# Nanobody replacements against ribosomal protein uS17

Target, bacterial small ribosomal subunit protein uS17: MAEAQKTIQGSRSQKLTGTVRTKSGQKTINVVVENVVKHAQYGKFMRQRTKLAVHDPEGQANVGDQVEIVQCRPISKTKSWRLLRVLRGAQLPVE

Starting nanobody (VHH): EVQLVESGGGVVQPGGSLRLSCAASGFTISTRRMYWYRQAAGIERELIASIYVNGDTYYVDSVKGRFTISRDNSENTMYLQMNSLRAEDTGLYYCAKLKNAGPYNPSELQKYLYWGQGTLVTVSS

This is the structural model for those sequences.
Amino acid sequence: MAEAQKTIQGSRSQKLTGTVRTKSGQKTINVVVENVVKHAQYGKFMRQRTKLAVHDPEGQANVGDQVEIVQCRPISKTKSWRLLRVLRGAQLPVE
Amino acid sequence: EVQLVESGGGVVQPGGSLRLSCAASGFTISTRRMYWYRQAAGIERELIASIYVNGDTYYVDSVKGRFTISRDNSENTMYLQMNSLRAEDTGLYYCAKLKNAGPYNPSELQKYLYWGQGTLVTVSS
Repeated sequence: MAEAQKTIQGSRSQKLTGTVRTKSGQKTINVVVENVVKHAQYGKFMRQRTKLAVHDPEGQANVGDQVEIVQCRPISKTKSWRLLRVLRGAQLPVE
Repeated sequence: EVQLVESGGGVVQPGGSLRLSCAASGFTISTRRMYWYRQAAGIERELIASIYVNGDTYYVDSVKGRFTISRDNSENTMYLQMNSLRAEDTGLYYCAKLKNAGPYNPSELQKYLYWGQGTLVTVSS
């Protein structure tokens, strides 16, 4: 299996994209990250899914948003990710 | 065109209450993430509350428990009920609408908002 599918190399600048699935209070979003990797031997694409607790202290994201997150030094024992960017908000079209 | 018109500001004693209104036109208020910001003299605008498309709400710690954001979709109007007002709540209050669903950097959120003109709230003895 490719070593890079979740590539959290201990780098503080590691970035992932995912979808906000749930919230834990106002300042934490739970983001599901799905990686698609190609197995070198078999040529098949494999999907891997990780749920991460992500610091969002200003409530910038909500359920259904597509977001970019970045690994950071632990904000608490359970959070080592923070919201970097909202890529697509879950909202209806402008009329 | 999109317009946001705030009203309901005024002068109130500490501990008092005010209800601000934000009348929206040019879009349906329930289809967009909406915000209340405030600005004290000489300070940058600060986010105080938001209401998401799905109706969930967010409040900064300084107003949580005292302020309530809501909307009335039949009137296309957002509200901010402000209770237990303090002198530090004095400022110009803005409603705002997120322009697009597309990418934005949360630390620069204000660049992605349509703004109203503001309504002045003064809390003084």

The target site combines strand residues, including D65 and L83 to R88, with loops at Q26 and K27, D56 to N62, and G89 to E95. Numbering is sequential along each chain, without an antibody scheme, and CDR1 to CDR3 are the nanobody's binding loops. All structures and effects on binding are computed from a model's assessment of the interface, not measured.

## Y to W at position 52, L to Q at 98, G to L at 102

Q: How do these CDR2 and CDR3 replacements compare with the start?

A: The candidate ranks worse. Neither design can be placed reliably on the target, so contacts offer no explanation. The start remains the current lead.

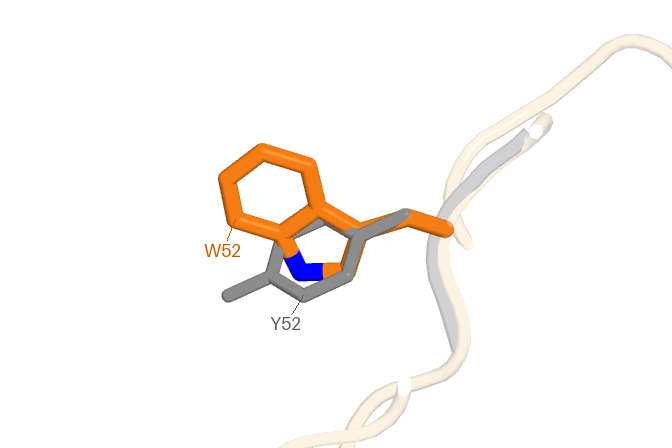
Y to W at position 52, with the old binder overlaid on the new pose, the old side chain gray, the new orange, and no target residue (blue elsewhere) near enough to draw. Only one of the repeated predictions is pictured each time, with dashes for its possible hydrogen bonds; the text goes by what most predictions agree on, which may be fewer bonds.

## R to Y at position 32, Y to I at 59

Q: What if CDR1 gains a tyrosine and CDR2 loses one?

A: The pair is predicted to improve binding and gives the new current lead. A credible pose appears, with the backbone of binder I59 hydrogen bonding to target Q26. Binder Y32 has no consistent contact, and neither replacement can be credited alone.

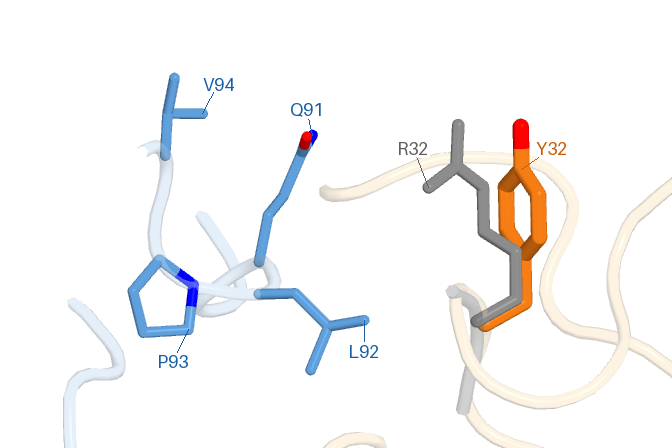
R to Y at position 32, with target Q91 to V94.

## N to Y at position 54, D to S at 56, A to S at 101

Q: Do hydroxyl groups suit these CDR2 and CDR3 positions?

A: This candidate ranks far worse, with no reliable pose. In the current lead, binder N54 and D56 hydrogen bond to target N62, while binder A101 rests against target R88 and pairs backbones with G89. Disturbing the polar fit around N62 may contribute.

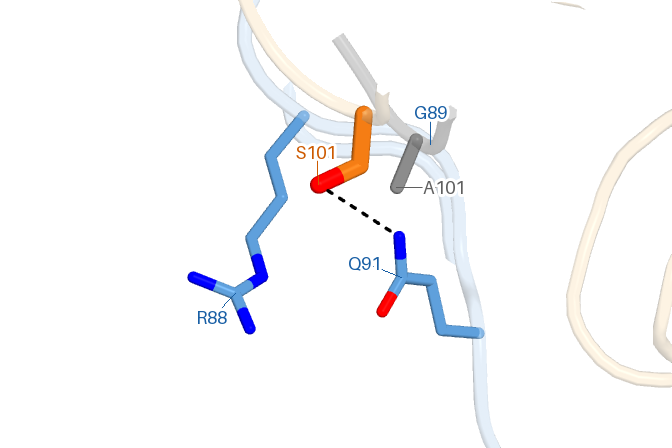
A to S at position 101, with target R88, G89 and Q91.

## Y to T at position 52, P to S at 106, L to K at 109

Q: How do more polar residues fare in CDR2 and CDR3?

A: They are predicted to impair binding severely, and placement becomes uncertain. Binder Y52 ordinarily hydrogen bonds to the target's G59 backbone and lies against N62. Binder P106 meets target Q60 and L83 to R85, and binder L109 grazes Q60. The replacements probably sacrifice packing.

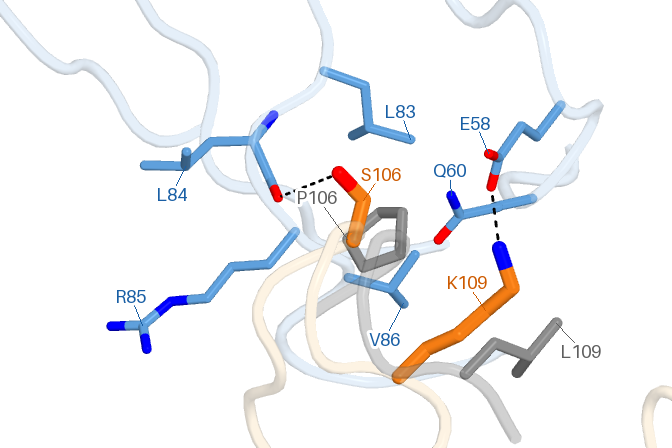
P to S at position 106 and L to K at 109, with target E58, Q60 and L83 to V86.

## S to R at position 30, V to I at 53, Y to N at 104

Q: What follows from a replacement in each loop?

A: The result ranks far worse and lacks a dependable pose. In the current lead, binder S30 has no stable contact and V53 touches target Q91. Binder Y104 hydrogen bonds to the backbones of target Q60 and V86 and packs against V86, making its lost ring a plausible cause.

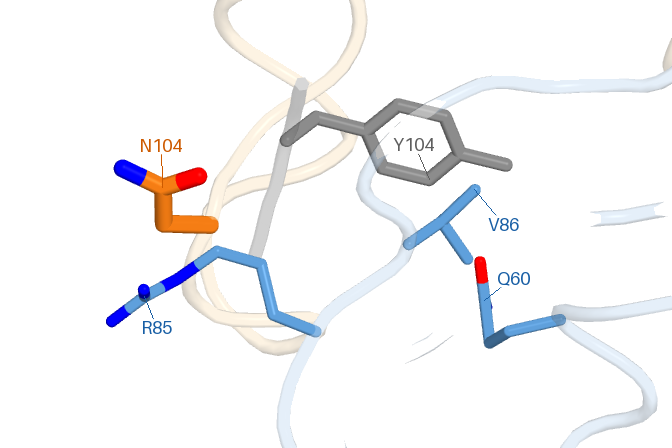
Y to N at position 104, overlaid on the earlier pose, with target Q60, R85 and V86.

## V to S at position 53, P to Y at 103, L to P at 109

Q: What if CDR2 gains a serine and CDR3's prolines are rearranged?

A: Binding is predicted to be greatly impaired, and no clear pose emerges. The original residues touch target Q91, L87 and, lightly, Q60, respectively. Proline restricts the backbone, so removing one and adding another may reshape CDR3.

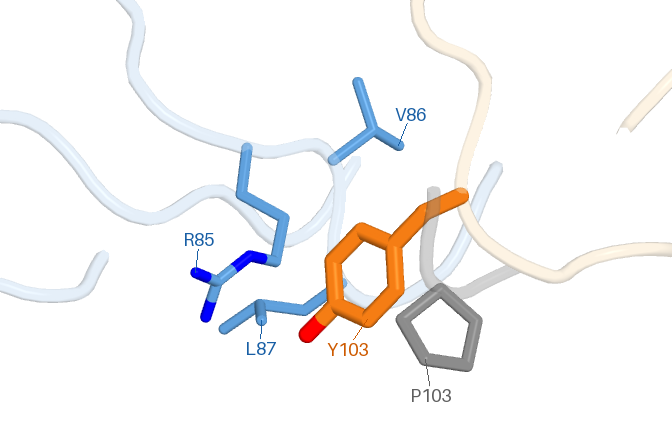
P to Y at position 103, overlaid on the earlier pose, with target R85 to L87.

## S to G at position 30, T to F at 57, Y to H at 104

Q: How does histidine in CDR3 fare alongside CDR1 and CDR2 replacements?

A: The combination ranks far worse and cannot be placed confidently. Binder S30 has no regular partner in the current lead, and T57 only brushes target Q26. Suspicion falls on histidine, which may cover target V86 less well than tyrosine.

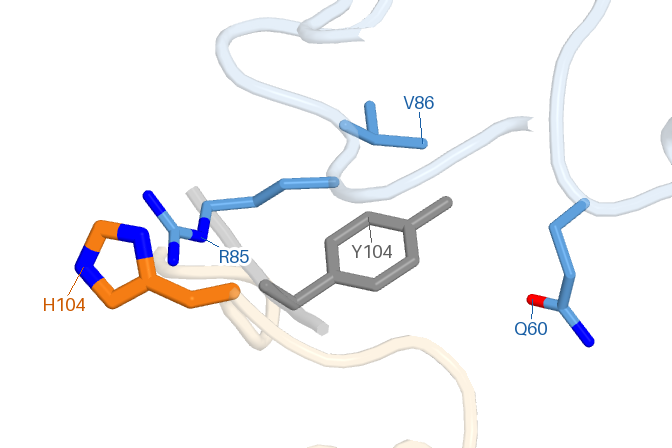
Y to H at position 104, overlaid on the earlier pose, with target Q60, R85 and V86.

## N to Y at position 54, Y to K at 58, P to A at 106

Q: What comes of shifting CDR2's aromatic bulk and trimming CDR3?

A: A large impairment of binding is predicted, with the pose unresolved. Binder Y58 normally lies across target Q26, E58 and G59 and hydrogen bonds to the P57 backbone, a fit flexible lysine is unlikely to copy. Binder N54's hydrogen bond and P106's packing are also at stake.

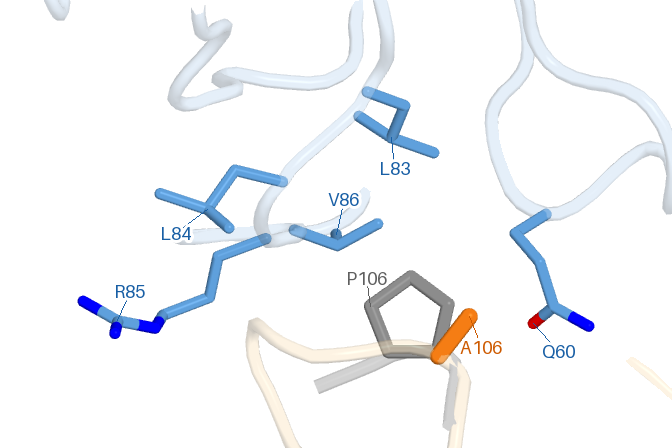
P to A at position 106, overlaid on the earlier pose, with target Q60 and L83 to V86.

## R to K at position 33, G to I at 102

Q: What happens with another positive residue in CDR1 and added bulk in CDR3?

A: The candidate ranks far worse, without a trustworthy placement. Lysine may miss binder R33's hydrogen bond to the target's Q60 backbone. Alternatively, isoleucine may crowd the loop where binder G102 skims target L87.

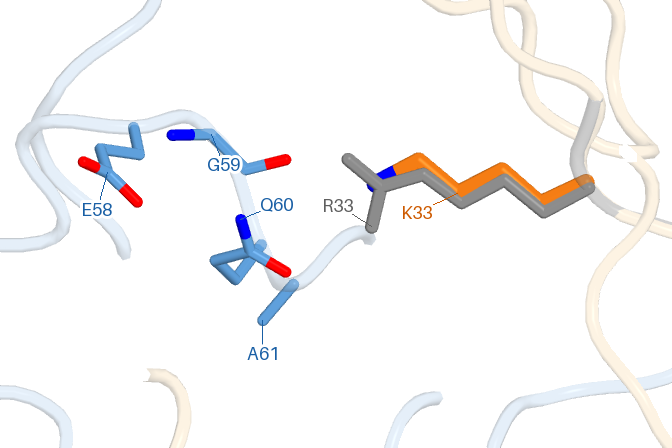
R to K at position 33, overlaid on the earlier pose, with target E58 to A61.

## V to S at position 53, A to Y at 101, P to V at 106

Q: How does serine in CDR2 combine with tyrosine and valine in CDR3?

A: This set ranks better and becomes the current lead. Binder V106 keeps proline's packing partners and adds a backbone hydrogen bond with target L84, plausibly through the amide hydrogen that proline lacks. Binder Y101 retains the backbone bond with target G89 and packs there instead of on R88.

Binder Y52 also gains contact with target A61, while S53 gives up target Q91 and binder Y104 loses its bond to target Q60. No replacement's share is isolated.

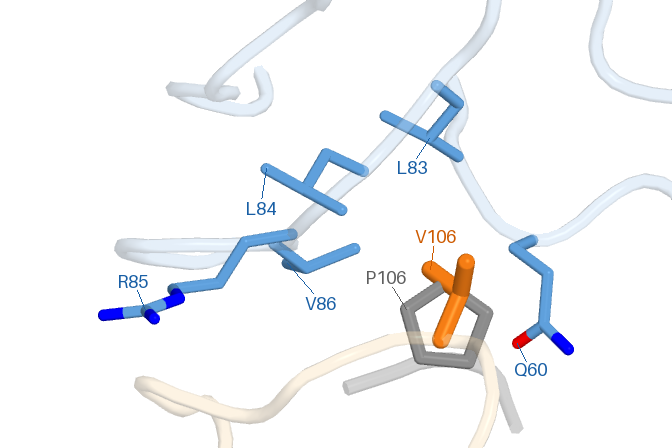
P to V at position 106, with target Q60 and L83 to V86.

## T to Q at position 31, P to Y at 103, N to Q at 105

Q: Do longer side chains suit CDR1 and CDR3 here?

A: They rank far worse, leaving the pose in doubt. In the current lead, binder T31 just reaches target L92, P103 sits against target L87, and N105 hydrogen bonds to target R85. Losing proline's rigidity or moving the amide could spoil the fit along this strand.

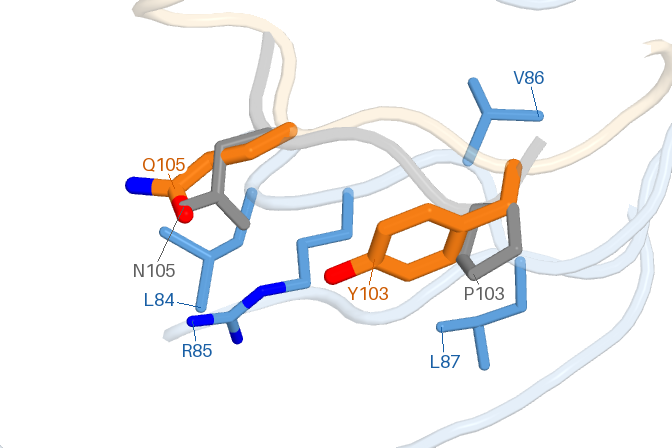
P to Y at position 103 and N to Q at 105, with target L84 to L87.

## T to K at position 31, Y to A at 101, V to Y at 106

Q: What if CDR1 gains lysine and a tyrosine moves along CDR3?

A: Binding is predicted to improve, making this the current lead. Binder Y106 keeps the backbone bond with target L84 and packs against target D56, P57, E58, Q60 and L83. Its side chain hydrogen bonds to target D56 and the E58 backbone, and its backbone to Q60. A ring with a polar tip seems well suited to this acidic loop.

Binder K31 meets target P93, and binder A101 touches target L92 while keeping the G89 bond. Binder R33 gains a salt bridge with target D65 and contact with L92, but loses its G59 bond and Q60 packing. Binder Y52 leaves target A61. The gain may have several sources.

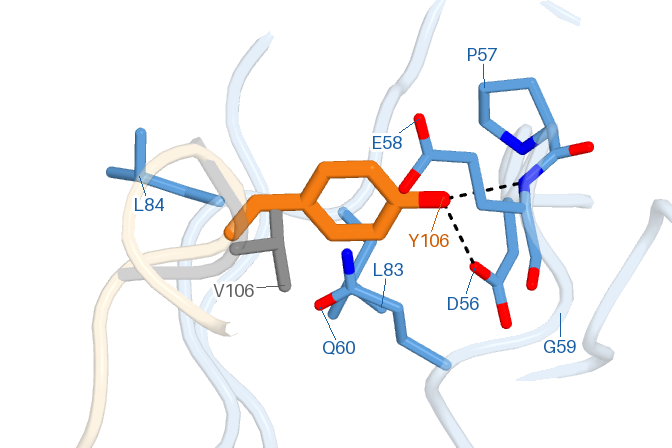
V to Y at position 106, with target D56 to Q60, L83 and L84.

## S to V at position 53

Q: What does valine alone do in CDR2?

A: It ranks better and is carried into the current lead. Serine scarcely reaches target Q91, whereas valine packs against Q91 and L92, suggesting that a small nonpolar group fits here. Binder A101 gains a backbone bond with target P93, although binder K31 and N105 stop packing against target P93 and R85, respectively.

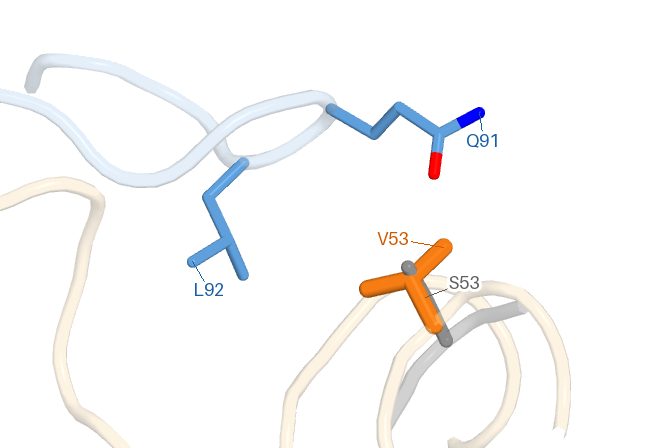
S to V at position 53, with target Q91 and L92.

## Y to L at position 32, I to T at 59, P to M at 103

Q: How do these replacements across all three loops fare?

A: They are predicted to impair binding sharply, and the pose becomes unreliable. Binder Y32 now rests on target L92 and P93, I59 bonds through its backbone to target Q26, and P103 contacts target L87. Losing either ring could loosen the fit, though threonine may also contribute.

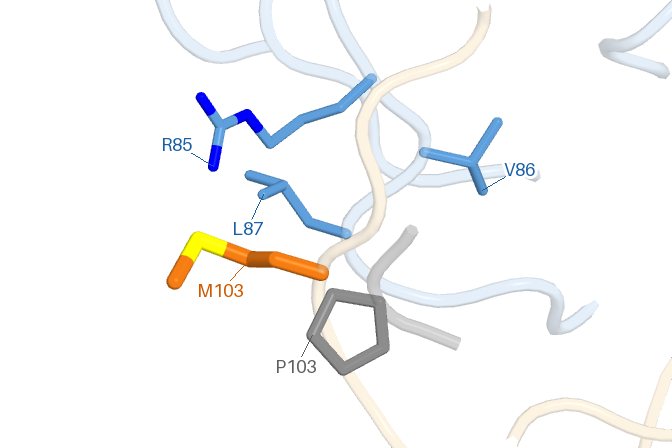
P to M at position 103, with target R85 to L87.

## Y to N at position 104

Q: What does this CDR3 replacement do by itself?

A: It ranks far worse, with no convincing placement. Binder Y104 pairs backbones with target V86 and packs against it. Asparagine could in principle make the same backbone bond, so the ring's packing probably supports that pairing.

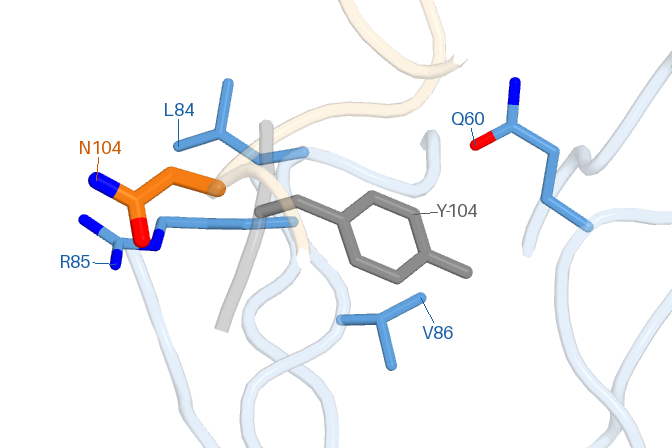
Y to N at position 104, overlaid on the earlier pose, with target Q60 and L84 to V86.

## L to Q at position 109

Q: How does a polar residue of similar size fare in CDR3?

A: Glutamine is predicted to impair binding greatly, and no firm pose remains. Binder L109 packs only against target Q60, which hardly explains so large an effect. Leucine may also help support the loop's shape.

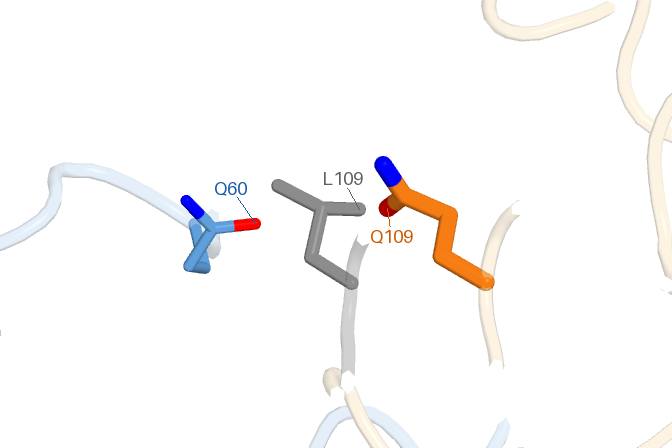
L to Q at position 109, with target Q60.

## The best design and what the target wants

The best candidate comes from S to V at position 53: EVQLVESGGGVVQPGGSLRLSCAASGFTISKYRMYWYRQAAGIERELIASIYVNGDTYIVDSVKGRFTISRDNSENTMYLQMNSLRAEDTGLYYCAKLKNAGPYNYSELQKYLYWGQGTLVTVSS

It ranks far better than the start, from which it differs by K31, Y32, I59 and Y106. Its predicted interface is moderately confident.

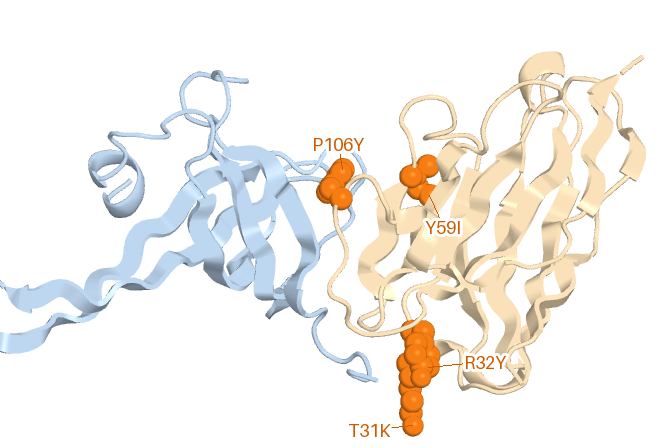
The final complex, with the target pale blue, the binder pale orange, and side chains that differ from the start as orange spheres.

The predictions favor a CDR3 that pairs backbones with the target: binder A101 with target G89 and P93, binder Y104 with V86, and binder Y106 with L84. Single replacements support tyrosine over asparagine at 104, leucine over glutamine at 109, and valine over serine at 53. Combined replacements suggest proline at 103 and a tyrosine at 106 that reaches the acidic loop.

The modelled interface also uses aromatic binder residues at 32, 52 and 58, and short polar ones at 54 and 56 facing target N62. Binder R33 and framework D61 form salt bridges with target D65 and K27, respectively. The predictions favor keeping these contacts and avoiding polar substitutes for the packing residues at 53, 104 and 109 and, less certainly, serine or alanine at 106.